Interviewer: The target is adenylate kinase from Cardinium: MLNIILVGPPGSGKGTQAERMIQKYGFISIALGALLRQQIAENGANKSRIEAYINNGQLVPDDISFQIIRELIETKPSDESLLLDGFPRTIVQATFLDNCLVSYHAKIDGVILLDVPNVHLLKRLRERATIEARPDDQDDDKIKARMHIYQQKTLPMLNYYQHQNKLYRVDGTQAIDEVTKAIETIIDRLKL

The starting binder is a nanobody, numbered sequentially along its chain: QVQLQESGGGLVQAGGSLRLSCAAAGRLSSFARVGWFRQAPGKEREFVGTMIWNGGSTYYADSVKGRFIISRDNAKNTVYLQMNSLKPEDTAVYYCAATRRYDSREEAYSYWGQGTQVTVSS

Structure prediction before any mutation:
């Protein structure tokens, strides 16, 4: 059983790599962004709040995200590996996650960062928006807002895990298959 | 390496009921969601409903809400689709599918059954 956080700025190729990790290793995937979009589609009680934050490239309030994450962790079979994507994105969220997992005699085993310079991120975001037609990827102001949140909130969260010797950096500028091989090396080492 | 197989399809008169079963060779409890999709002749496959396996939470397409019920039996490693008040427009091949992602979109589902035909006569 391995509990992995996959981290990357917008445009880093994180979604592609998450899918490959799920396929190869059988992770149960908690992708907060997808869960929030699903709550919008299902007309959940928090739809309007969630739409306002997501459409402006901003993090939803912690009361929404904590409720979702706690419920999914509480219902997950204890013998299944987790892949967290899009959460945690702040130190407060990381602390919550660690405390939640302790109740199940579990921990985060590794945090994998897809490390991509800003210039490559803008190119990738525009290419992805053309192919996937995502509203927040097609607006330069929304793209900049998402990058700002990453720089201001998520980078300090990575230091939190680095001080625990759990952070693994992967050069995200490589070809898709080379990034995959680097991630697999990390996961296979953690399983030993 | 989960294999899914649907059963329980057949011919039924409008207003009738059918119960579909989806059995698995691997543990369904290892997935986040198990869902049902359908495809009528000449149409794209469409979402019918989905269930979070361990929580039991369900979500349905508007066209079937209130008429279709997804349930599960952990001991039999089986998910069910109870279809009530059937209409001719419910005629389709019905598929069960499973995913390790909590995303309910069709693209998230990686494991699919072969389908079972449901025909609703007027």
């Amino acid at each position: 059983m391995l509990n992995i956080i996959l981290v990357g700025p917008p445009g880093s190729g994180k979604g592609t790599q998450a899918e490959r990790m799920i396929q190869k290793y059988g992770f149960i995937s908690i992708a907060l962004g997808a869960l929030l979009r699903q709550q919008i589609a299902e007309n959940g009680a928090n739809k309007s709040r969630i739409e306002a934050y997501i459409n402006n490239g901003q993090l939803v309030p912690d009361d929404i995200s904590f409720q979702i994450i706690r419920e999914l962790i509480e219902t997950k079979p204890s013998d299944e590996s987790l892949l967290l994507d899009g959460f945690p994105r702040t130190i407060v969220q990381a602390t919550f996650l660690d405390n939640c997992l302790v109740s199940y005699h579990a921990k985060i085993d590794g945090v994998i960062l897809l490390d991509v310079p800003n210039v490559h991120l803008l190119k990738r975001l525009r290419e992805r928006a053309t192919i996937e037609a995502r509203p927040d990827d097609q607006d330069d102001d929304k793209i900049k807002a998402r990058m700002h949140i990453y720089q201001q909130k998520t980078l300090p969260m990575l230091n939190y895990y680095q001080h625990q010797n759990k952070l693994y950096r992967v050069d995200g500028t490589q070809a898709i298959d080379e990034v995959t091989k680097a991630i697999e090396t990390i996961i296979d080492r953690l399983k030993l | 390496q989960v294999q899914l197989q649907e059963s329980g399809g057949g011919l039924v008169q409008a207003g009738g009921s059918l119960r579909l079963s989806c059995a698995a060779a691997g543990r369904l409890s290892s997935f986040a969601r198990v869902g049902w999709f359908r495809q009528a002749p000449g149409k794209e496959r469409e979402f019918v409903g989905t269930m979070i396996w361990n929580g039991g939470s369900t979500y349905y397409a508007d066209s079937v809400k209130g008429r279709f019920i997804i349930s599960r039996d952990n001991a039999k490693n089986t998910v069910y689709l109870q279809m009530n008040s059937l209409k001719p427009e419910d005629t389709a091949v019905y598929y069960c599918a499973a995913t390790r992602r909590y995303d309910s979109r069709e693209e998230a589902y990686s494991y699919w059954g072969q389908g079972t035909q449901v025909t609703v006569s007027s």

Where do they meet?

Designer: The target presents a strand, Ile28 to Ile30, with helices carrying Gln38, Glu42, Glu71 and Thr75, and a loop bearing Asp79 and Glu80. The binder's CDR3 lies along the strand, where its Tyr102 rests against the target's Ile28, Ile30, Leu35 and Leu72. CDR1 reaches the acidic loop, while CDR2 meets Thr75 and Glu42. Every structure and every shift in binding here is predicted, not measured.

Interviewer: The first trial changes the binder's CDR2 with p.Asn54Phe. What happens?

Designer: It scores far below the starting design. Asn54 lies against the target's Thr75 and hydrogen-bonds to its backbone. With phenylalanine, no reliable binding arrangement is predicted. The ring cannot make that bond and may also be too bulky.

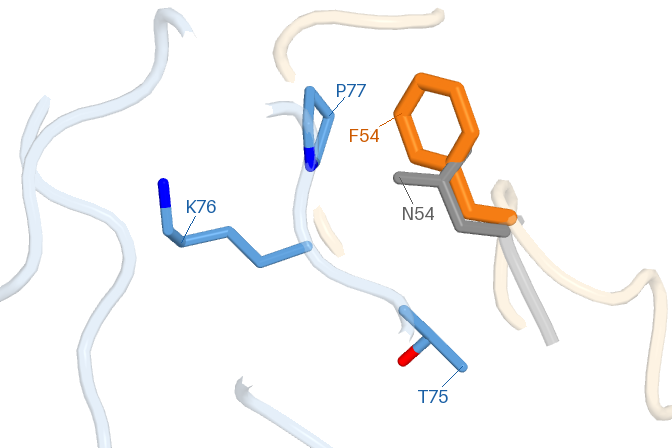
The p.Asn54Phe change near the target's Thr75, Lys76 and Pro77, with the old side chain gray, the new one orange and target residues blue. Throughout, dashed lines are the polar contacts of just the one model drawn; some don't hold up in repeat predictions, and the text doesn't count them.

Interviewer: What about p.Arg33Tyr, in CDR1?

Designer: That change is computed to be favorable, and it is carried forward. Arg33 only grazes the target's Gln38 and Glu42, whereas tyrosine rests against Gln38 and hydrogen-bonds to it. A rigid ring with a polar tip probably suits that amide better than a flexible charged chain. Elsewhere, the binder's Ser57 gains a hydrogen bond to the target's Glu71, and the binder's Ser104 settles against Gln38, though its Arg100 loses touch with the target's Ile22 and Phe27.

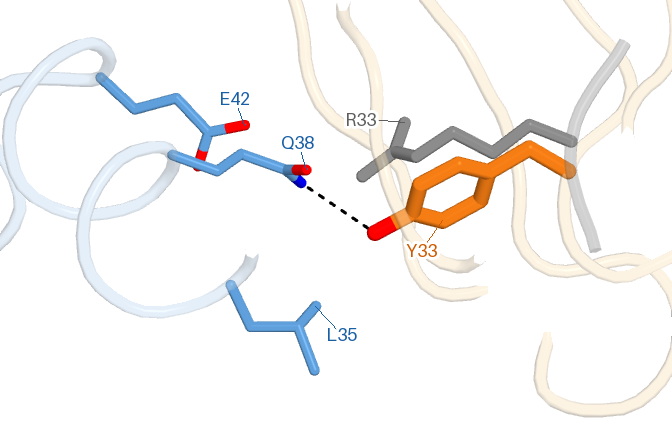
The p.Arg33Tyr change beside the target's Leu35, Gln38 and Glu42.

Interviewer: How does p.Arg100Thr, in CDR3, fare?

Designer: It scores far below the best design so far. Arg100 forms a salt bridge with the target's Glu80, hydrogen-bonds to the Gly26 backbone, lies against Gly26 and Ile28, and pairs backbone to backbone with Ser29. The threonine variant has no dependable placement, presumably because a short, neutral side chain supplies neither the reach nor the charge.

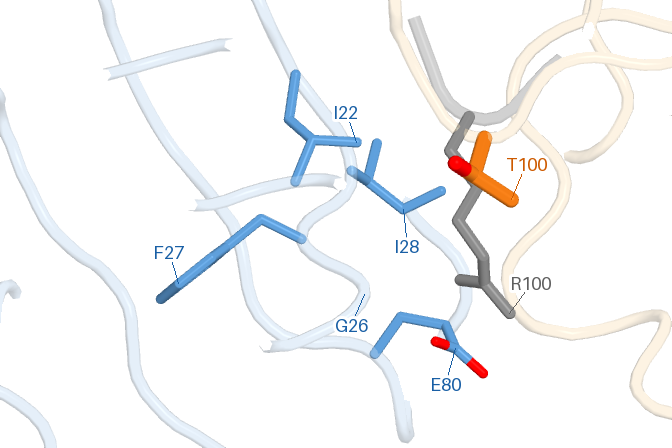
The p.Arg100Thr variant laid onto the earlier design's pose, with the target's Ile22, Gly26, Phe27, Ile28 and Glu80.

Interviewer: And p.Asn54Glu, in CDR2?

Designer: The change is computed to be strongly unfavorable. Asparagine's hold on the target's Thr75 gives way to a complex too uncertain to interpret. Glutamate is longer and cannot donate a side-chain hydrogen bond, and either difference could matter.

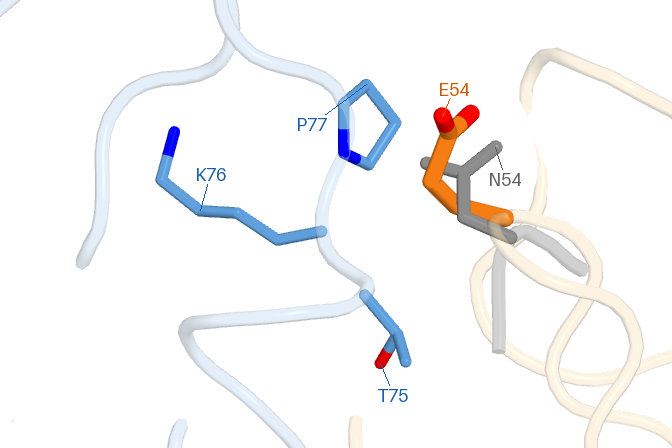
The p.Asn54Glu change near the target's Thr75, Lys76 and Pro77.

Interviewer: What does p.Asp103Glu do in CDR3?

Designer: It scores far below the best design so far. Both side chains touch the target's Ala34, but with glutamate the binder's Tyr33 and Ser104 stop packing against Gln38, and its Ser57 loses the bond to Glu71. The charge is unchanged, so the extra length may be nudging the binder out of position.

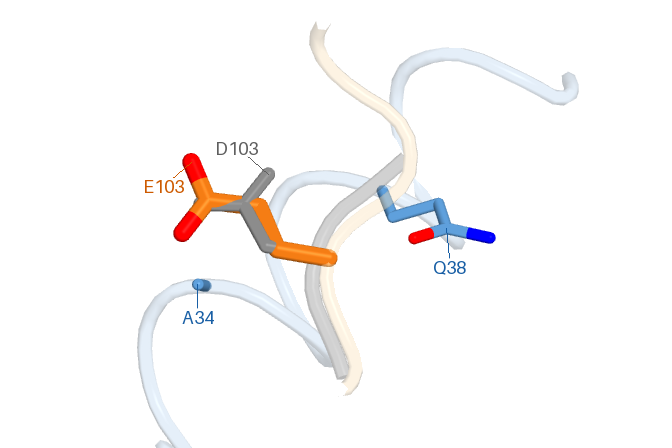
The p.Asp103Glu change beside the target's Ala34 and Gln38.

Interviewer: Next is p.Ala32Pro, in CDR1.

Designer: This is computed to be unfavorable. Proline makes real contact with the target's Ile28, which alanine only brushes, and the binder's Ser30 gains a hydrogen bond to Glu80. However, the binder's Ser57 lets go of Glu71, and its Ser104 no longer packs against Gln38. Proline restricts the backbone, so the local gain may come at the expense of the wider fit.

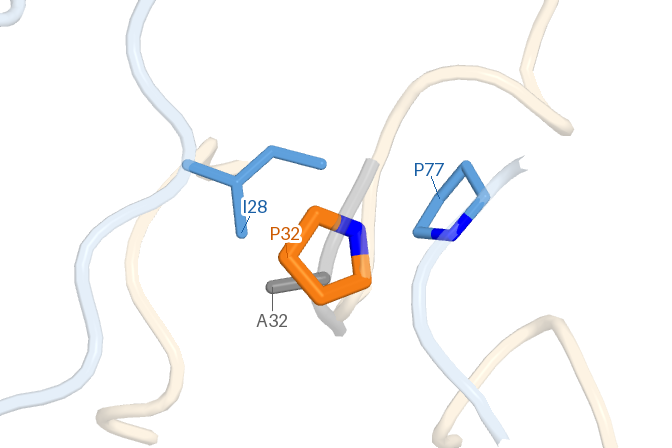
The p.Ala32Pro change beside the target's Ile28 and Pro77.

Interviewer: How does p.Gly55Asp, in CDR2, turn out?

Designer: The variant scores far below the best design so far. Neither residue does more than skim the target's Thr75, but other contacts shift. The binder's Arg100 loses Ile28 and its salt bridge to Glu80, and its Ser57 loses Glu71. New contacts, including a bridge from the binder's Arg27 to Glu80, apparently do not compensate. Glycine may allow a loop shape that aspartate disturbs.

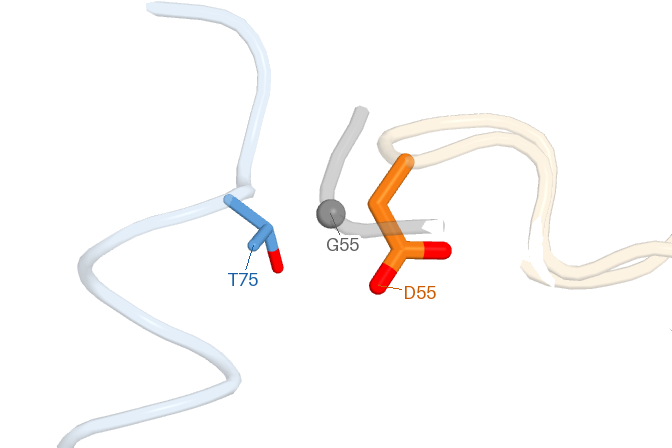
The p.Gly55Asp change near the target's Thr75.

Interviewer: What is the outcome for p.Ser30Glu, in CDR1?

Designer: It is computed to be highly unfavorable. Ser30 sits at the fringe of the target's Ile28, Pro77 and Glu80, and with glutamate the binder cannot be placed convincingly. Repulsion from Glu80 is a plausible cause: even a residue with little contact has neighbors to suit.

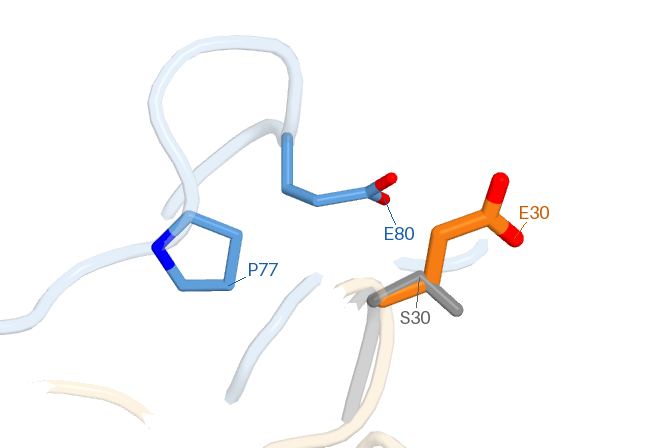
The p.Ser30Glu variant laid onto the earlier design's pose, with the target's Pro77 and Glu80.

Interviewer: And p.Ser57Gly, in CDR2?

Designer: That scores far below the best design so far. Serine's hydrogen bond to the target's Glu71 disappears, and glycine makes no lasting contact. The binder's Asn54 also slips from Thr75 toward Pro77, and its Arg100 trades Ile28 for Ile22. The hydroxyl may help keep CDR2 seated, although glycine's flexibility could contribute too.

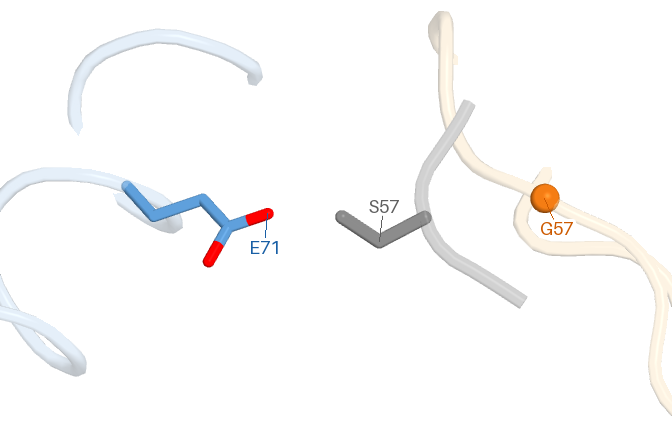
The p.Ser57Gly change near the target's Glu71.

Interviewer: What comes of p.Ser104Thr, in CDR3?

Designer: It scores above the best design so far and joins Tyr33 in the design carried forward. Serine packs against the target's Gln38 and hydrogen-bonds to it through both backbone and side chain. Threonine retains only the packing, while the binder's Arg27 picks up a salt bridge to Glu80. These contacts do not clearly explain the gain, though threonine's added methyl group might steady the loop.

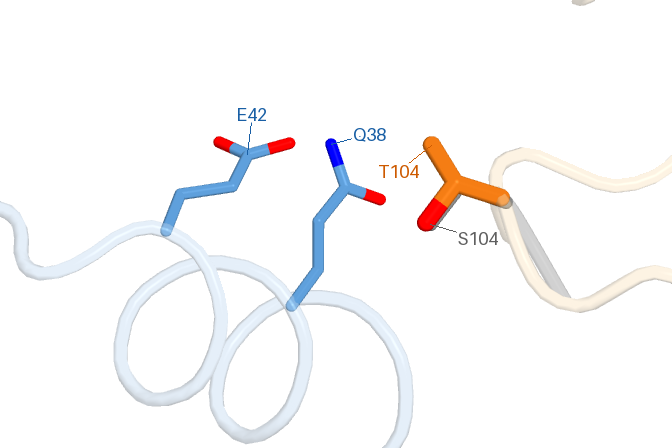
The p.Ser104Thr change beside the target's Gln38 and Glu42.

Interviewer: How about p.Tyr59Arg, in CDR2?

Designer: The change is computed to be unfavorable. Tyrosine lies against the target's Glu42, and arginine turns that into a salt bridge, while the binder's Thr104 gains hydrogen bonds to Gln38. But the binder's Tyr33 loses its bond to Gln38, its Ser57 loses Glu71, and its Tyr102 leaves Leu35. The ring seems to support the surrounding fit in a way that a charge pair cannot replace.

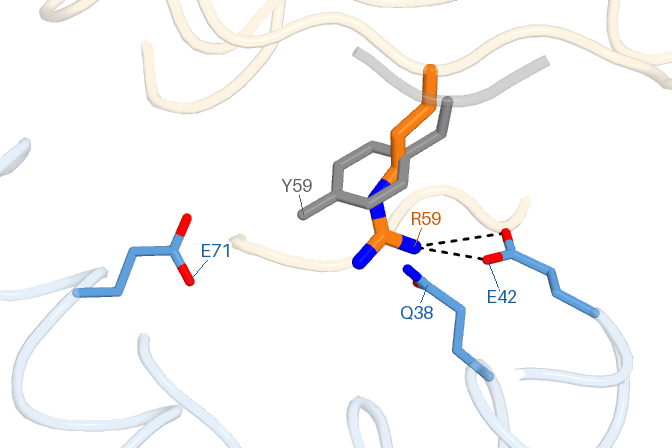
The p.Tyr59Arg change with the target's Gln38, Glu42 and Glu71.

Interviewer: What happens with p.Thr104Pro, in CDR3?

Designer: It scores far below the best design so far. Proline touches the target's Gln38 just as threonine does, and the only contact lost is between the binder's Ser57 and Glu71. That hardly accounts for so large a drop. Proline's constrained backbone and missing hydroxyl are both possible causes.

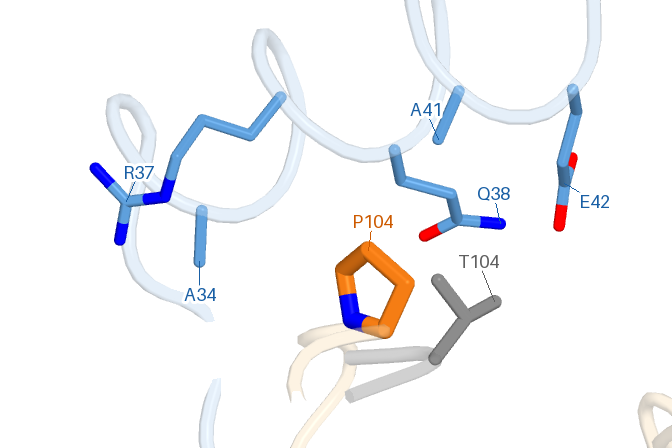
The p.Thr104Pro change with the target's Ala34, Arg37, Gln38, Ala41 and Glu42.

Interviewer: And p.Tyr59Asp, in CDR2?

Designer: This is computed to be strongly unfavorable. Where the ring lies against the target's Glu42, aspartate sets one negative charge beside another. The binder's Tyr33, Ser57 and Tyr102 lose the same contacts as with arginine, although its Tyr102 gains a hydrogen bond to Thr75 and its Thr104 one to Gln38. Losing the ring probably hurts both variants, with repulsion adding to the cost here.

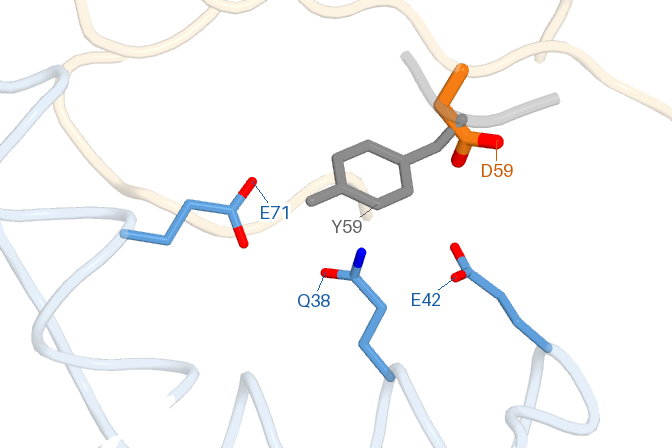
The p.Tyr59Asp change with the target's Gln38, Glu42 and Glu71.

Interviewer: How does p.Asn54Glu fare now that the binder carries Thr104?

Designer: Again it scores far below the best design so far. This time the complex is interpretable: glutamate touches the target's Thr75 but lacks asparagine's hydrogen bond to the backbone, and the binder's Ser57 loses Glu71. Simply occupying the spot appears insufficient.

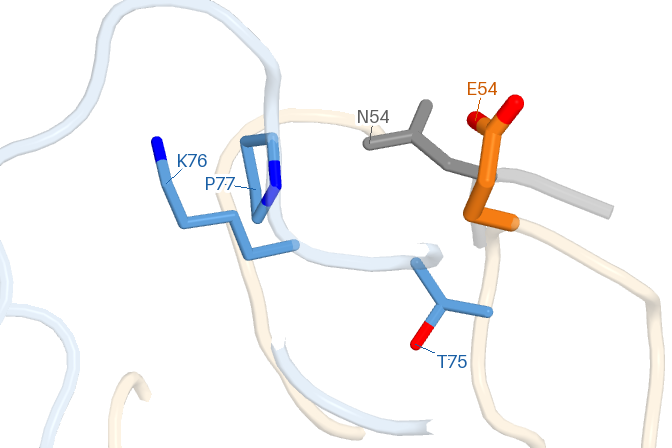
The p.Asn54Glu change near the target's Thr75, Lys76 and Pro77.

Interviewer: What about p.Thr104Glu, in CDR3?

Designer: It is computed to be very unfavorable. Threonine rests against the target's Gln38, while the glutamate variant yields no trustworthy model of the complex. A longer, charged side chain may fit poorly here, with the target's Glu42 nearby.

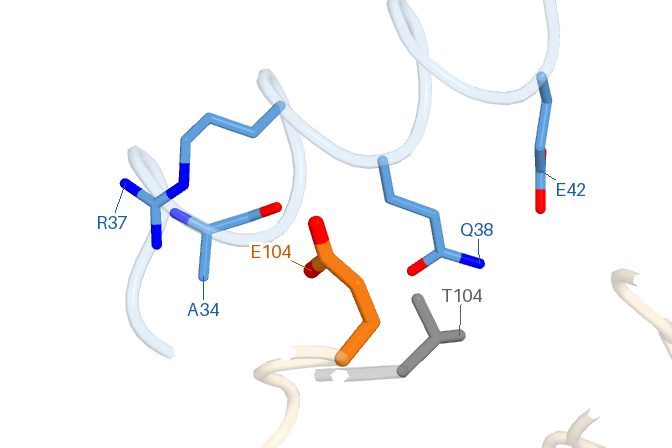
The p.Thr104Glu change with the target's Ala34, Arg37, Gln38 and Glu42.

Interviewer: And p.Asn54Ser, in CDR2?

Designer: The variant scores far below the best design so far. Serine keeps both the packing and the backbone hydrogen bond at the target's Thr75, and also touches Pro77. Yet the binder's Arg27 loses its bridge to Glu80, and its Ser57 loses Glu71. So the bond to Thr75 is not enough. Taking phenylalanine, glutamate and serine together, asparagine's particular length and shape probably matter as well.

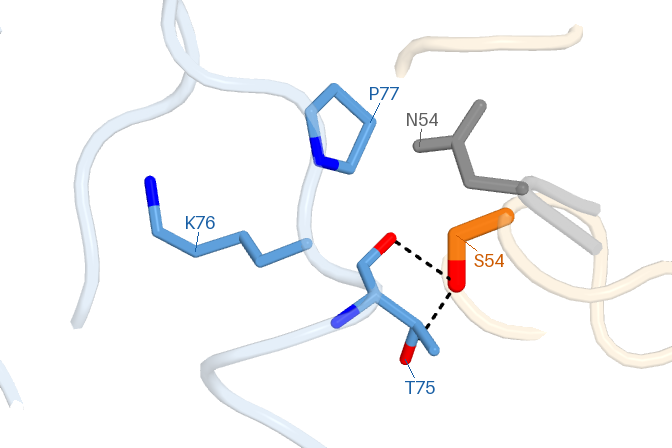
The p.Asn54Ser change near the target's Thr75, Lys76 and Pro77.

Interviewer: Which design is best overall?

Designer: The one carrying p.Arg33Tyr and p.Ser104Thr. It scores far above the starting design, with moderate confidence in its predicted interface.

Its sequence is: QVQLQESGGGLVQAGGSLRLSCAAAGRLSSFAYVGWFRQAPGKEREFVGTMIWNGGSTYYADSVKGRFIISRDNAKNTVYLQMNSLKPEDTAVYYCAATRRYDTREEAYSYWGQGTQVTVSS

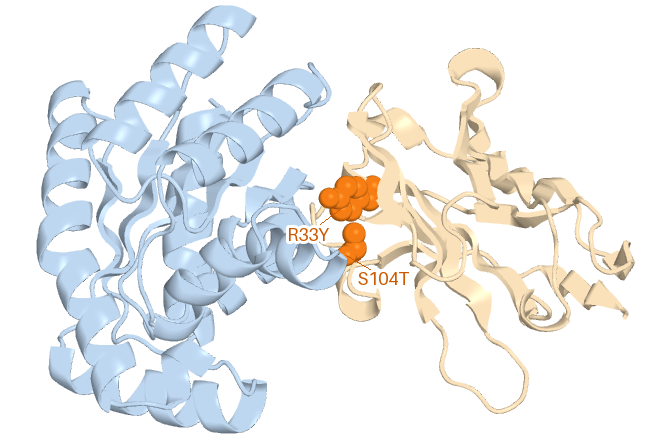
The whole final complex, with the target pale blue, the binder pale orange and the side chains changed by p.Arg33Tyr and p.Ser104Thr as orange spheres.

Interviewer: What does this target want from a binder?

Designer: The predictions favor a CDR3 lying along the target's strand, with a long, positive Arg100 reaching Glu80. The binder's Tyr102 covers the hydrophobic patch and its Arg27 pairs with Asp79 and Glu80, though neither is varied in these trials. Against the target's Gln38, the preference is for an aromatic ring with a hydroxyl at binder position 33 and a small side chain at 104, threonine ahead of serine. Aspartate suits 103 better than the longer glutamate.

In CDR2, they favor asparagine at 54 against the target's Thr75, glycine at 55, serine at 57 for Glu71, and tyrosine at 59 against Glu42. They argue against new acidic residues facing this already acidic surface, against proline at 32 or 104, and against gaining one attractive contact at the cost of the fit around it.